# Editing a nanobody against a Parcubacteria UPF0102 protein

An arginine on one of the target's helices offers a binder two things: a positive tip to pair with and a long, greasy stem to lean on. The target is UPF0102 protein HYZ80_00390, from a Candidatus Parcubacteria bacterium, and the binder is a nanobody.

Target, possibly one domain of the protein: MPQTQKQFIGRHGEEAAAAFLRRLGYRIIETNWRPRRGRGELDLIASHRGALVFVEVKTRHAAVTPFPAEANITPTKIRHLQQLAARYLLEHPVWQSGPAQIDVIAVEFTEGRAPVIRHWPRAVGAPR

Starting nanobody: EVQLVESGGGLVQAGGSLRLSCVASGISDNLPIVAWYRQPPGNERDWVATIIDSLTFYADSVKGRFTVSRDNAKNTLYLQMNSLEPEDTATYYCWDQILDIWGQGTLVTVSS

Co-folded model of the target and the binder:
Amino acid sequence: MPQTQKQFIGRHGEEAAAAFLRRLGYRIIETNWRPRRGRGELDLIASHRGALVFVEVKTRHAAVTPFPAEANITPTKIRHLQQLAARYLLEHPVWQSGPAQIDVIAVEFTEGRAPVIRHWPRAVGAPR
Amino acid sequence: EVQLVESGGGLVQAGGSLRLSCVASGISDNLPIVAWYRQPPGNERDWVATIIDSLTFYADSVKGRFTVSRDNAKNTLYLQMNSLEPEDTATYYCWDQILDIWGQGTLVTVSS
Repeated sequence: MPQTQKQFIGRHGEEAAAAFLRRLGYRIIETNWRPRRGRGELDLIASHRGALVFVEVKTRHAAVTPFPAEANITPTKIRHLQQLAARYLLEHPVWQSGPAQIDVIAVEFTEGRAPVIRHWPRAVGAPR
Repeated sequence: EVQLVESGGGLVQAGGSLRLSCVASGISDNLPIVAWYRQPPGNERDWVATIIDSLTFYADSVKGRFTVSRDNAKNTLYLQMNSLEPEDTATYYCWDQILDIWGQGTLVTVSS
């Protein structure tokens, strides 16, 4: 039950983030990308104005924690995102010559209140 | 250049139904994140419902009575209001969360 609810909330957060990006003119290239070998997952990969944009989606349900929905990302997670982004570029040479960035989108679902979406472009230093 | 225009407001008896529309102009491919708010006379704006792509969210006070939907071909968001109560009397606004653009509002009066 807790794992199923967490997966459901996470998929809703990713759907909301994708809708947000599309409204801003981003093109969604991939969702939930995993390297051919290794661990981890990139939540969203998009393109915008010629740049490849890796997006980390943070989803929160306010009834669960007072933790703010800001783009607080641990140093370990930052390194992991940078490593996955670098791996994606190695596996997809068509994107290697253009700019790349790593964004964060926070999605907050609060029971009885409007959902909140926040976007921090280039919140994490790109691998290149 | 983008504008939102609400319509469909009016006078309705308690227990009745009304359908509001929010039409976007200024050329948009779709309206993926739009919300309905309402402002009762003499009060602040209250959130009513939000649609994000295929996801819908409702304030507790309207859950089960109101339904938000979208027609992408017409760039139109709808709010179907059923089982209306006098407390639903308000000016209803649609809001594009991405562009931070509000419509002018449409008045709904529910008489007892």

That arginine is the target's Arg23. The nanobody's CDR1 and CDR3 loops meet it, while CDR2 spans the target's Glu15 and Pro115. Numbering is sequential, not an antibody scheme.

All structures and binding effects here are model predictions, not experimental findings. Each round edits the baseline, the best design so far.

## Round 1: leucine in place of Pro32

The binder's Pro32, in CDR1, rests against the target's Ala19 and Arg23. With leucine there, the binder is predicted to be a far stronger hit, and it becomes the baseline.

Leucine keeps the Ala19 contact but leaves Arg23, and the binder's Asp53 now leans on the target's Glu15. Removing proline's rigid ring may let the loops settle better.

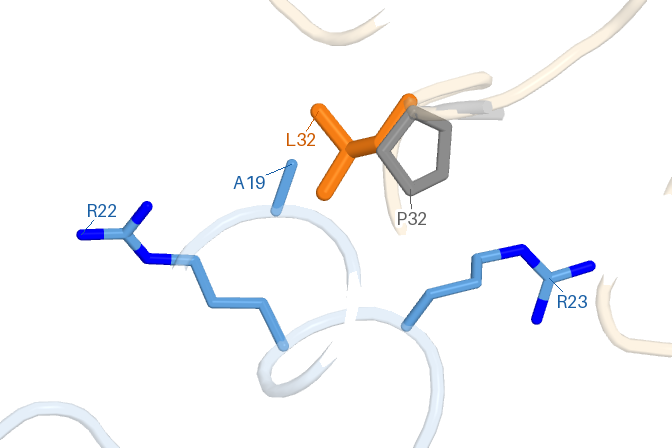
Leucine in place of Pro32 near the target's Ala19, Arg22 and Arg23, with the old side chain gray, the new orange and target residues blue. These views use one predicted model apiece and draw its polar contacts as dashes; the text counts only contacts that most of the models share.

## Round 2: tyrosine, arginine, valine and alanine in place of Asp53, Ser54, Ile98 and Leu99

In CDR2, Asp53 touches the target's Glu15 and Ser54 hydrogen-bonds to it. In CDR3, Ile98 covers the target's Phe20, Arg23 and Leu24, and Leu99 lies against Arg23. This variant's modelled grip is much looser, so the baseline stays.

No reliable bound structure emerges, and no single edit can be blamed.

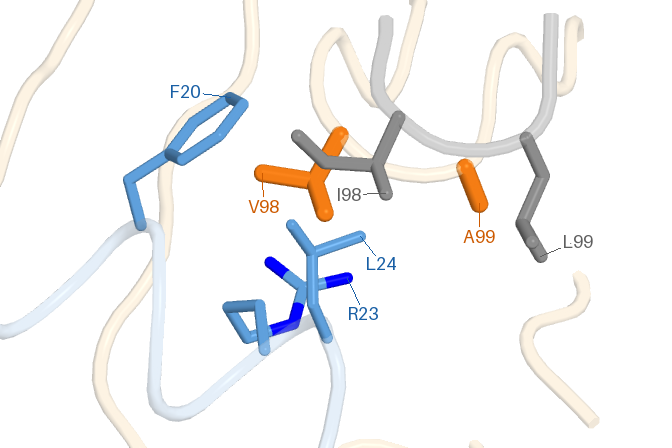
Valine and alanine in place of Ile98 and Leu99, near the target's Phe20, Arg23 and Leu24.

## Round 3: valine, alanine, valine and arginine in place of Ser54, Leu55, Ile98 and Leu99

Three of these positions return, joined by CDR2's Leu55, which nestles against the target's His12 and Glu15. Per the model, the combination probably lowers affinity sharply, and it is dropped.

The binding pose is uncertain. Shrinking Leu55 or putting a positive charge beside the target's Arg23 could each hurt, but the effects are entangled.

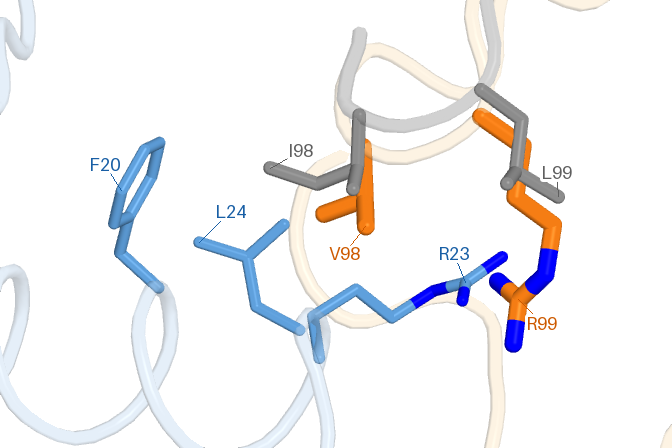
Valine and arginine in place of Ile98 and Leu99, laid onto the earlier pose near the target's Phe20, Arg23 and Leu24.

## Round 4: serine in place of Asp96

Asp96, in CDR3, forms a salt bridge with the target's Arg23. The serine variant shows a large loss in predicted affinity and is set aside.

The model cannot place it confidently. Serine is short and neutral, which suggests that the charge pair helps anchor the nanobody.

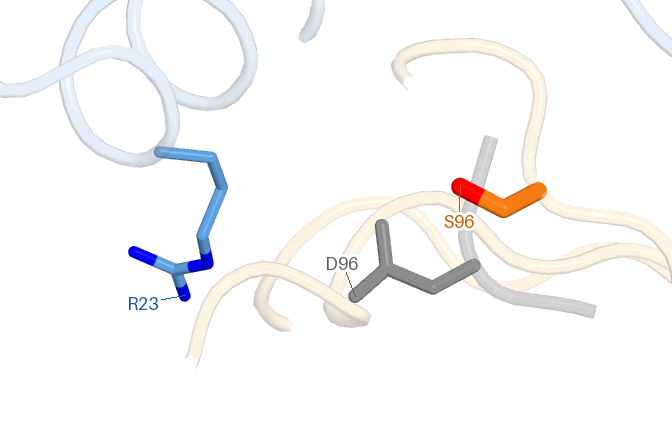
Serine in place of Asp96, with the target's Arg23.

## Round 5: lysine in place of Leu55

Leu55 supplies a nonpolar surface to the target's His12 and Glu15. With lysine, computed affinity decreases steeply, and leucine stays.

No dependable pose results. Lysine could in principle pair with Glu15, but this spot seems to prefer nonpolar packing.

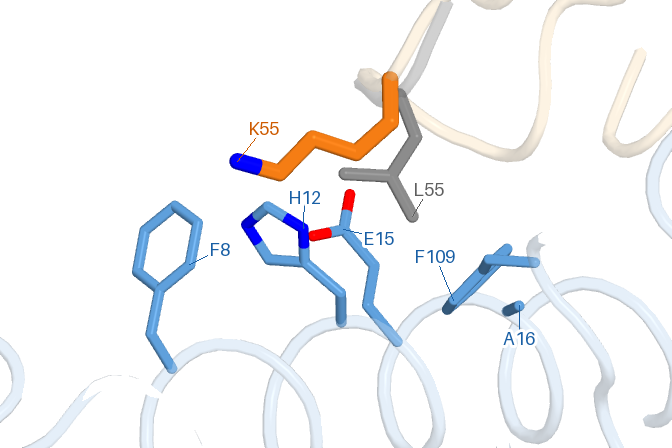
Lysine in place of Leu55, laid onto the earlier pose among the target's Phe8, His12, Glu15, Ala16 and Phe109.

## Round 6: lysine in place of Tyr58

Tyr58, in CDR2, only grazes the target's Gly112. The lysine binder is a weaker predicted hit and is not kept.

Lysine makes no consistent contact with the target. So faint a lost touch hardly explains the result; the ring may support the nanobody's own structure.

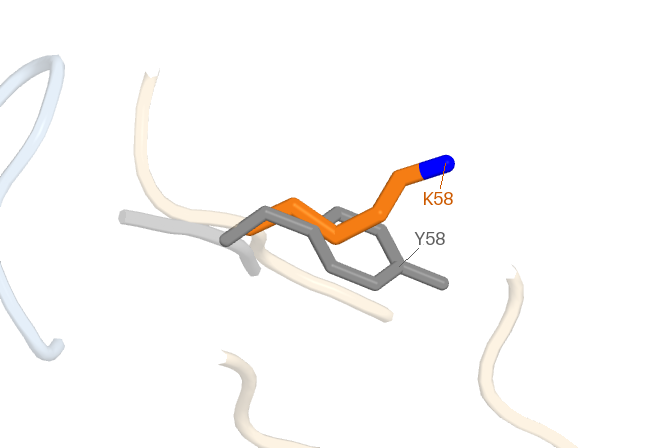
Lysine in place of Tyr58, with no target residue close enough to draw.

## Round 7: aspartate in place of Leu99

Leu99 lies along the target's Arg23. The aspartate variant's predicted grip is tighter, making it the baseline.

Asp99 forms a salt bridge with Arg23, and the binder's Asp53 gains one with the target's Arg22, although Ile98 slips off the target's Leu24. Matching the helix's positive charges plausibly outweighs the lost packing.

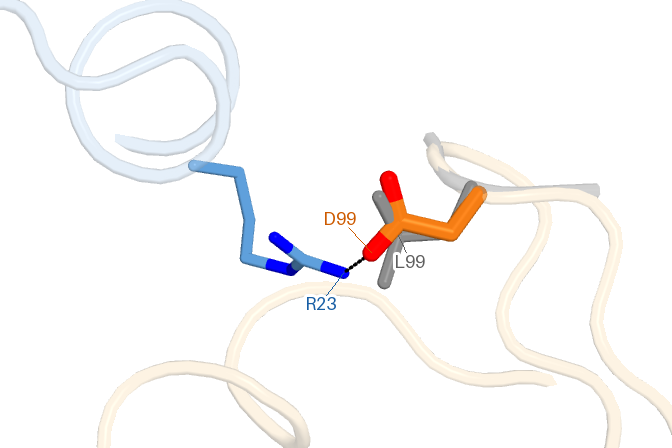
Aspartate in place of Leu99, with the target's Arg23.

## Round 8: aspartate, valine, valine and leucine in place of Ile27, Ile33, Ile98 and Asp99

In CDR1, Ile27 has no lasting target contact, while Ile33 touches the target's Ala19 and Phe20. Ile98 meets Phe20 and Arg23, and Asp99 pairs with Arg23. Per the model, these edits together probably boost affinity, and all four enter the baseline.

Asp27 stays clear of the target, Val33 retains only Ala19, Val98 reaches Phe20, Arg23 and Leu24, and Leu99 trades the salt bridge for packing. The framework's Trp47 gains the target's Pro115. Meanwhile the binder's Leu32 leaves Ala19, and Asp29 loses a backbone hydrogen bond to Arg23. Smaller side chains may seat the nanobody better, but no edit earns individual credit.

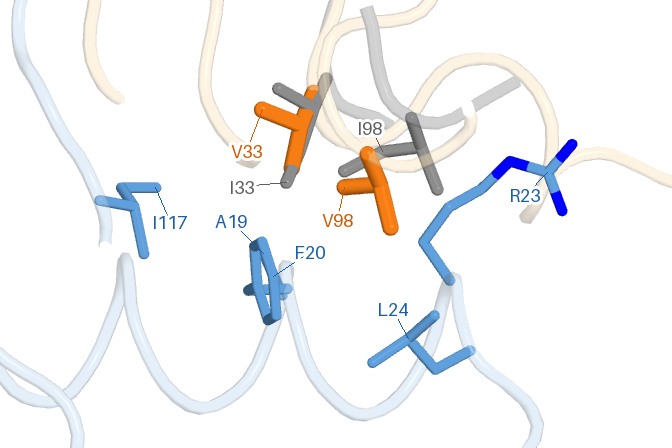
Valines in place of Ile98 and Ile33, near the target's Ala19, Phe20, Arg23, Leu24 and Ile117.

## Round 9: lysine in place of Asp53

Asp53 sits between opposite charges on the target, touching the like-charged Glu15 and pairing with Arg22. The lysine variant suffers a large loss in computed affinity and is discarded.

Lys53 puts a positive charge near Arg22, and the binder's Ser54 loses its backbone hydrogen bond to Glu15. Turning attraction into repulsion probably contributes.

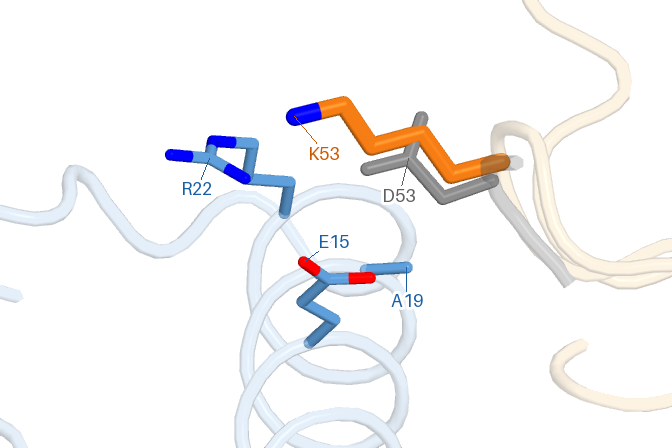
Lysine in place of Asp53, near the target's Glu15, Ala19 and Arg22.

## Round 10: histidine in place of Asp53

The same aspartate, lodged between the target's Glu15 and Arg22, now becomes a mostly neutral ring. Predicted affinity decreases, and the baseline holds.

His53 still touches Glu15 but forms no salt bridge. Losing the Arg22 pairing appears costly even without a charge reversal.

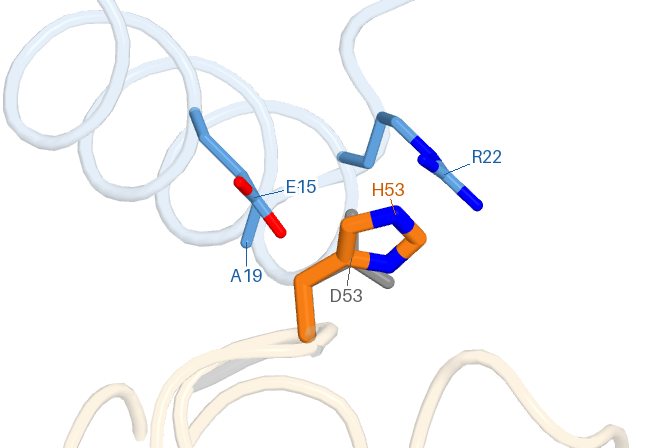
Histidine in place of Asp53, near the target's Glu15, Ala19 and Arg22.

## Round 11: tyrosine in place of Leu99

The restored Leu99 contacts the target's Arg23. With tyrosine, the binder is modelled as a comparable hit, so leucine remains.

The ring reaches both Arg23 and the target's Leu24, but the extra contact brings no evident benefit.

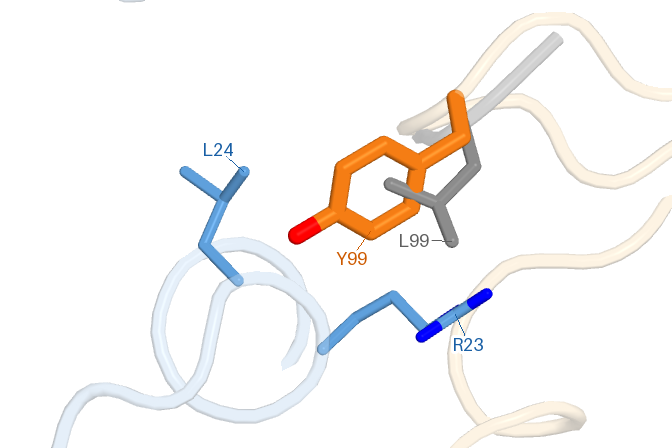
Tyrosine in place of Leu99, with the target's Arg23 and Leu24.

## Round 12: tryptophan in place of Tyr58

Tyr58 brushes the target's Gly112. The tryptophan variant's predicted grip is about as tight as before, and the baseline is unchanged.

Tryptophan makes the same light touch. Given the lysine result, an aromatic ring may matter here more than its size.

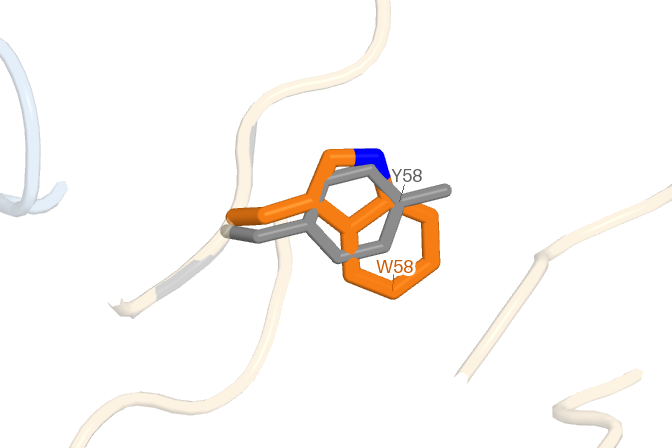
Tryptophan in place of Tyr58, with no target residue near enough to show.

## Round 13: lysine in place of Ile52

Ile52, in CDR2, fits against the target's Ala16 and Pro115. Per the model, lysine probably lowers affinity greatly, so isoleucine stays.

The variant has no convincing bound pose. Burying a charge between these nonpolar residues is the likely problem.

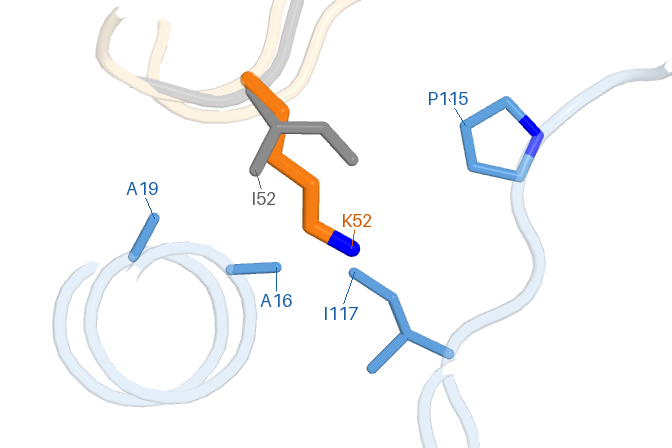
Lysine in place of Ile52, laid onto the earlier pose near the target's Ala16, Ala19, Pro115 and Ile117.

## Round 14: threonine, serine, glutamate and asparagine in place of Ser28, Asp29, Asn30 and Asp100

In CDR1, Asp29 skims the target's Arg22 and Arg23, and Asn30 touches and hydrogen-bonds to Arg23. Ser28 and CDR3's Asp100 make no regular target contact. The variant shows essentially no change in predicted affinity and is not adopted.

Ser29 and Glu30 only graze Arg23, the other two remain out of contact, and the binder's Leu32 regains the target's Ala19. Either the hydrogen bond matters little or the changes offset each other.

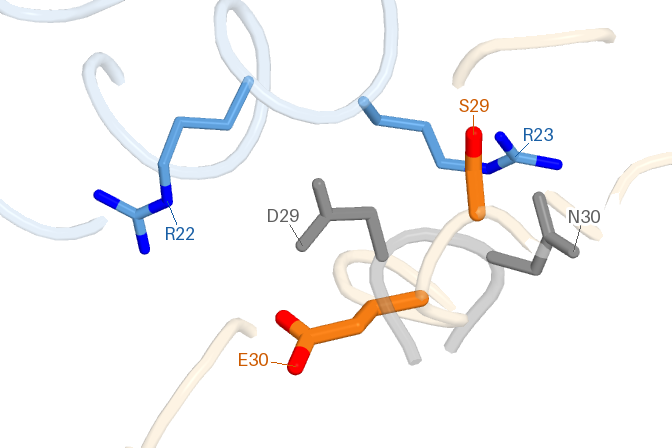
Glutamate and serine in place of Asn30 and Asp29, with the target's Arg22 and Arg23.

## Round 15: isoleucine in place of Leu99

Leu99, against the target's Arg23, is exchanged for its isomer. Computed affinity is maintained, and the baseline stands.

Isoleucine also leans on Arg23, suggesting that exact shape matters little here.

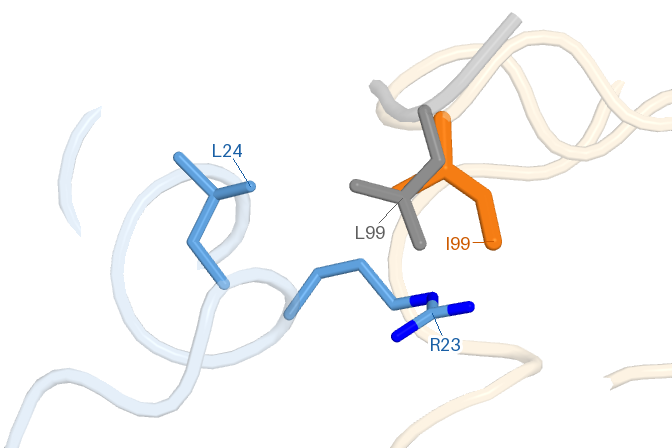
Isoleucine in place of Leu99, with the target's Arg23 and Leu24.

## Round 16: alanine in place of Ser54

Ser54 hydrogen-bonds to the target's Glu15 through both backbone and side chain. The alanine binder is a comparable predicted hit, and serine is retained.

Ala54 only brushes Glu15, and the binder's Asp53 stops packing against it. Those hydrogen bonds seem dispensable, perhaps because water can replace them.

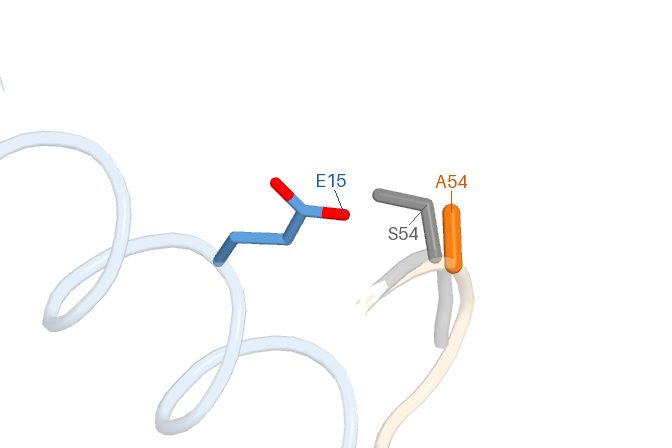
Alanine in place of Ser54, with the target's Glu15.

## Round 17: valine in place of Asp53

Asp53 touches the target's Glu15 and pairs with Arg22. The valine variant's modelled grip is far looser, so aspartate stays.

Valine makes only glancing contact with the target's Glu15 and Ala19. The binder's Leu32 shifts from Arg22 to Ala19, and Ser54 loses its hydrogen bonds. Since alanine at 54 tolerates that last loss, the missing salt bridge, also absent with lysine and histidine, is the likelier cause.

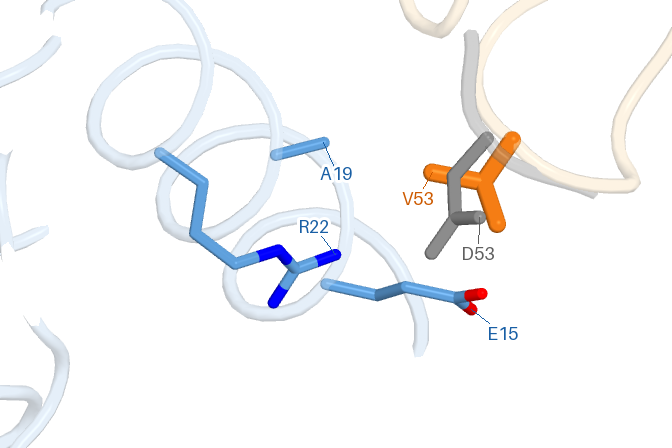
Valine in place of Asp53, near the target's Glu15, Ala19 and Arg22.

## The final design

The best design comes from round 8, with aspartate in place of Ile27, leucine in place of Pro32, and valines in place of Ile33 and Ile98. It is predicted to bind far better than the start, with a confidently modelled interface.

Final nanobody: EVQLVESGGGLVQAGGSLRLSCVASGDSDNLLVVAWYRQPPGNERDWVATIIDSLTFYADSVKGRFTVSRDNAKNTLYLQMNSLEPEDTATYYCWDQVLDIWGQGTLVTVSS

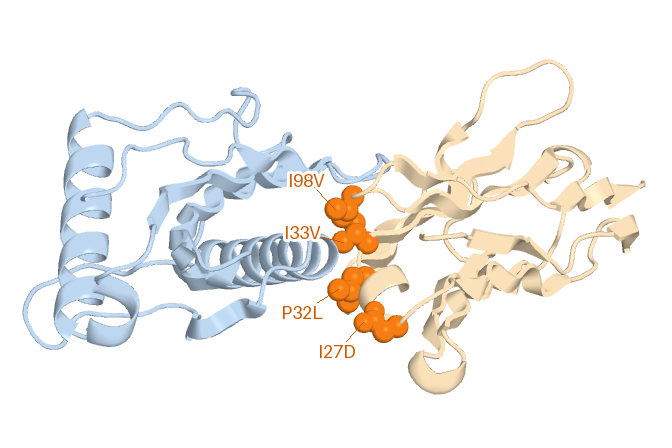
The final complex, with the target pale blue, the binder pale orange and side chains that differ from the start as orange spheres.

## What this target wants

The predictions favor acidic partners for the target's arginines: Asp96 for Arg23, and Asp53 for Arg22 despite the neighboring Glu15. They also favor nonpolar packing, with Ile52 against the target's Ala16 and Pro115, Leu55 against His12 and Glu15, and leucine over proline at binder position 32. Valines at 33 and 98 suit the helix, though they are supported only as part of a combined change.

There is more freedom at binder position 99, where leucine, isoleucine and tyrosine fare alike and aspartate helps in an earlier baseline. Position 54 accepts serine or alanine, and 58 either tyrosine or tryptophan. The predictions argue against removing the charge from Asp53 or Asp96, and against lysine at 52, 53, 55 or 58.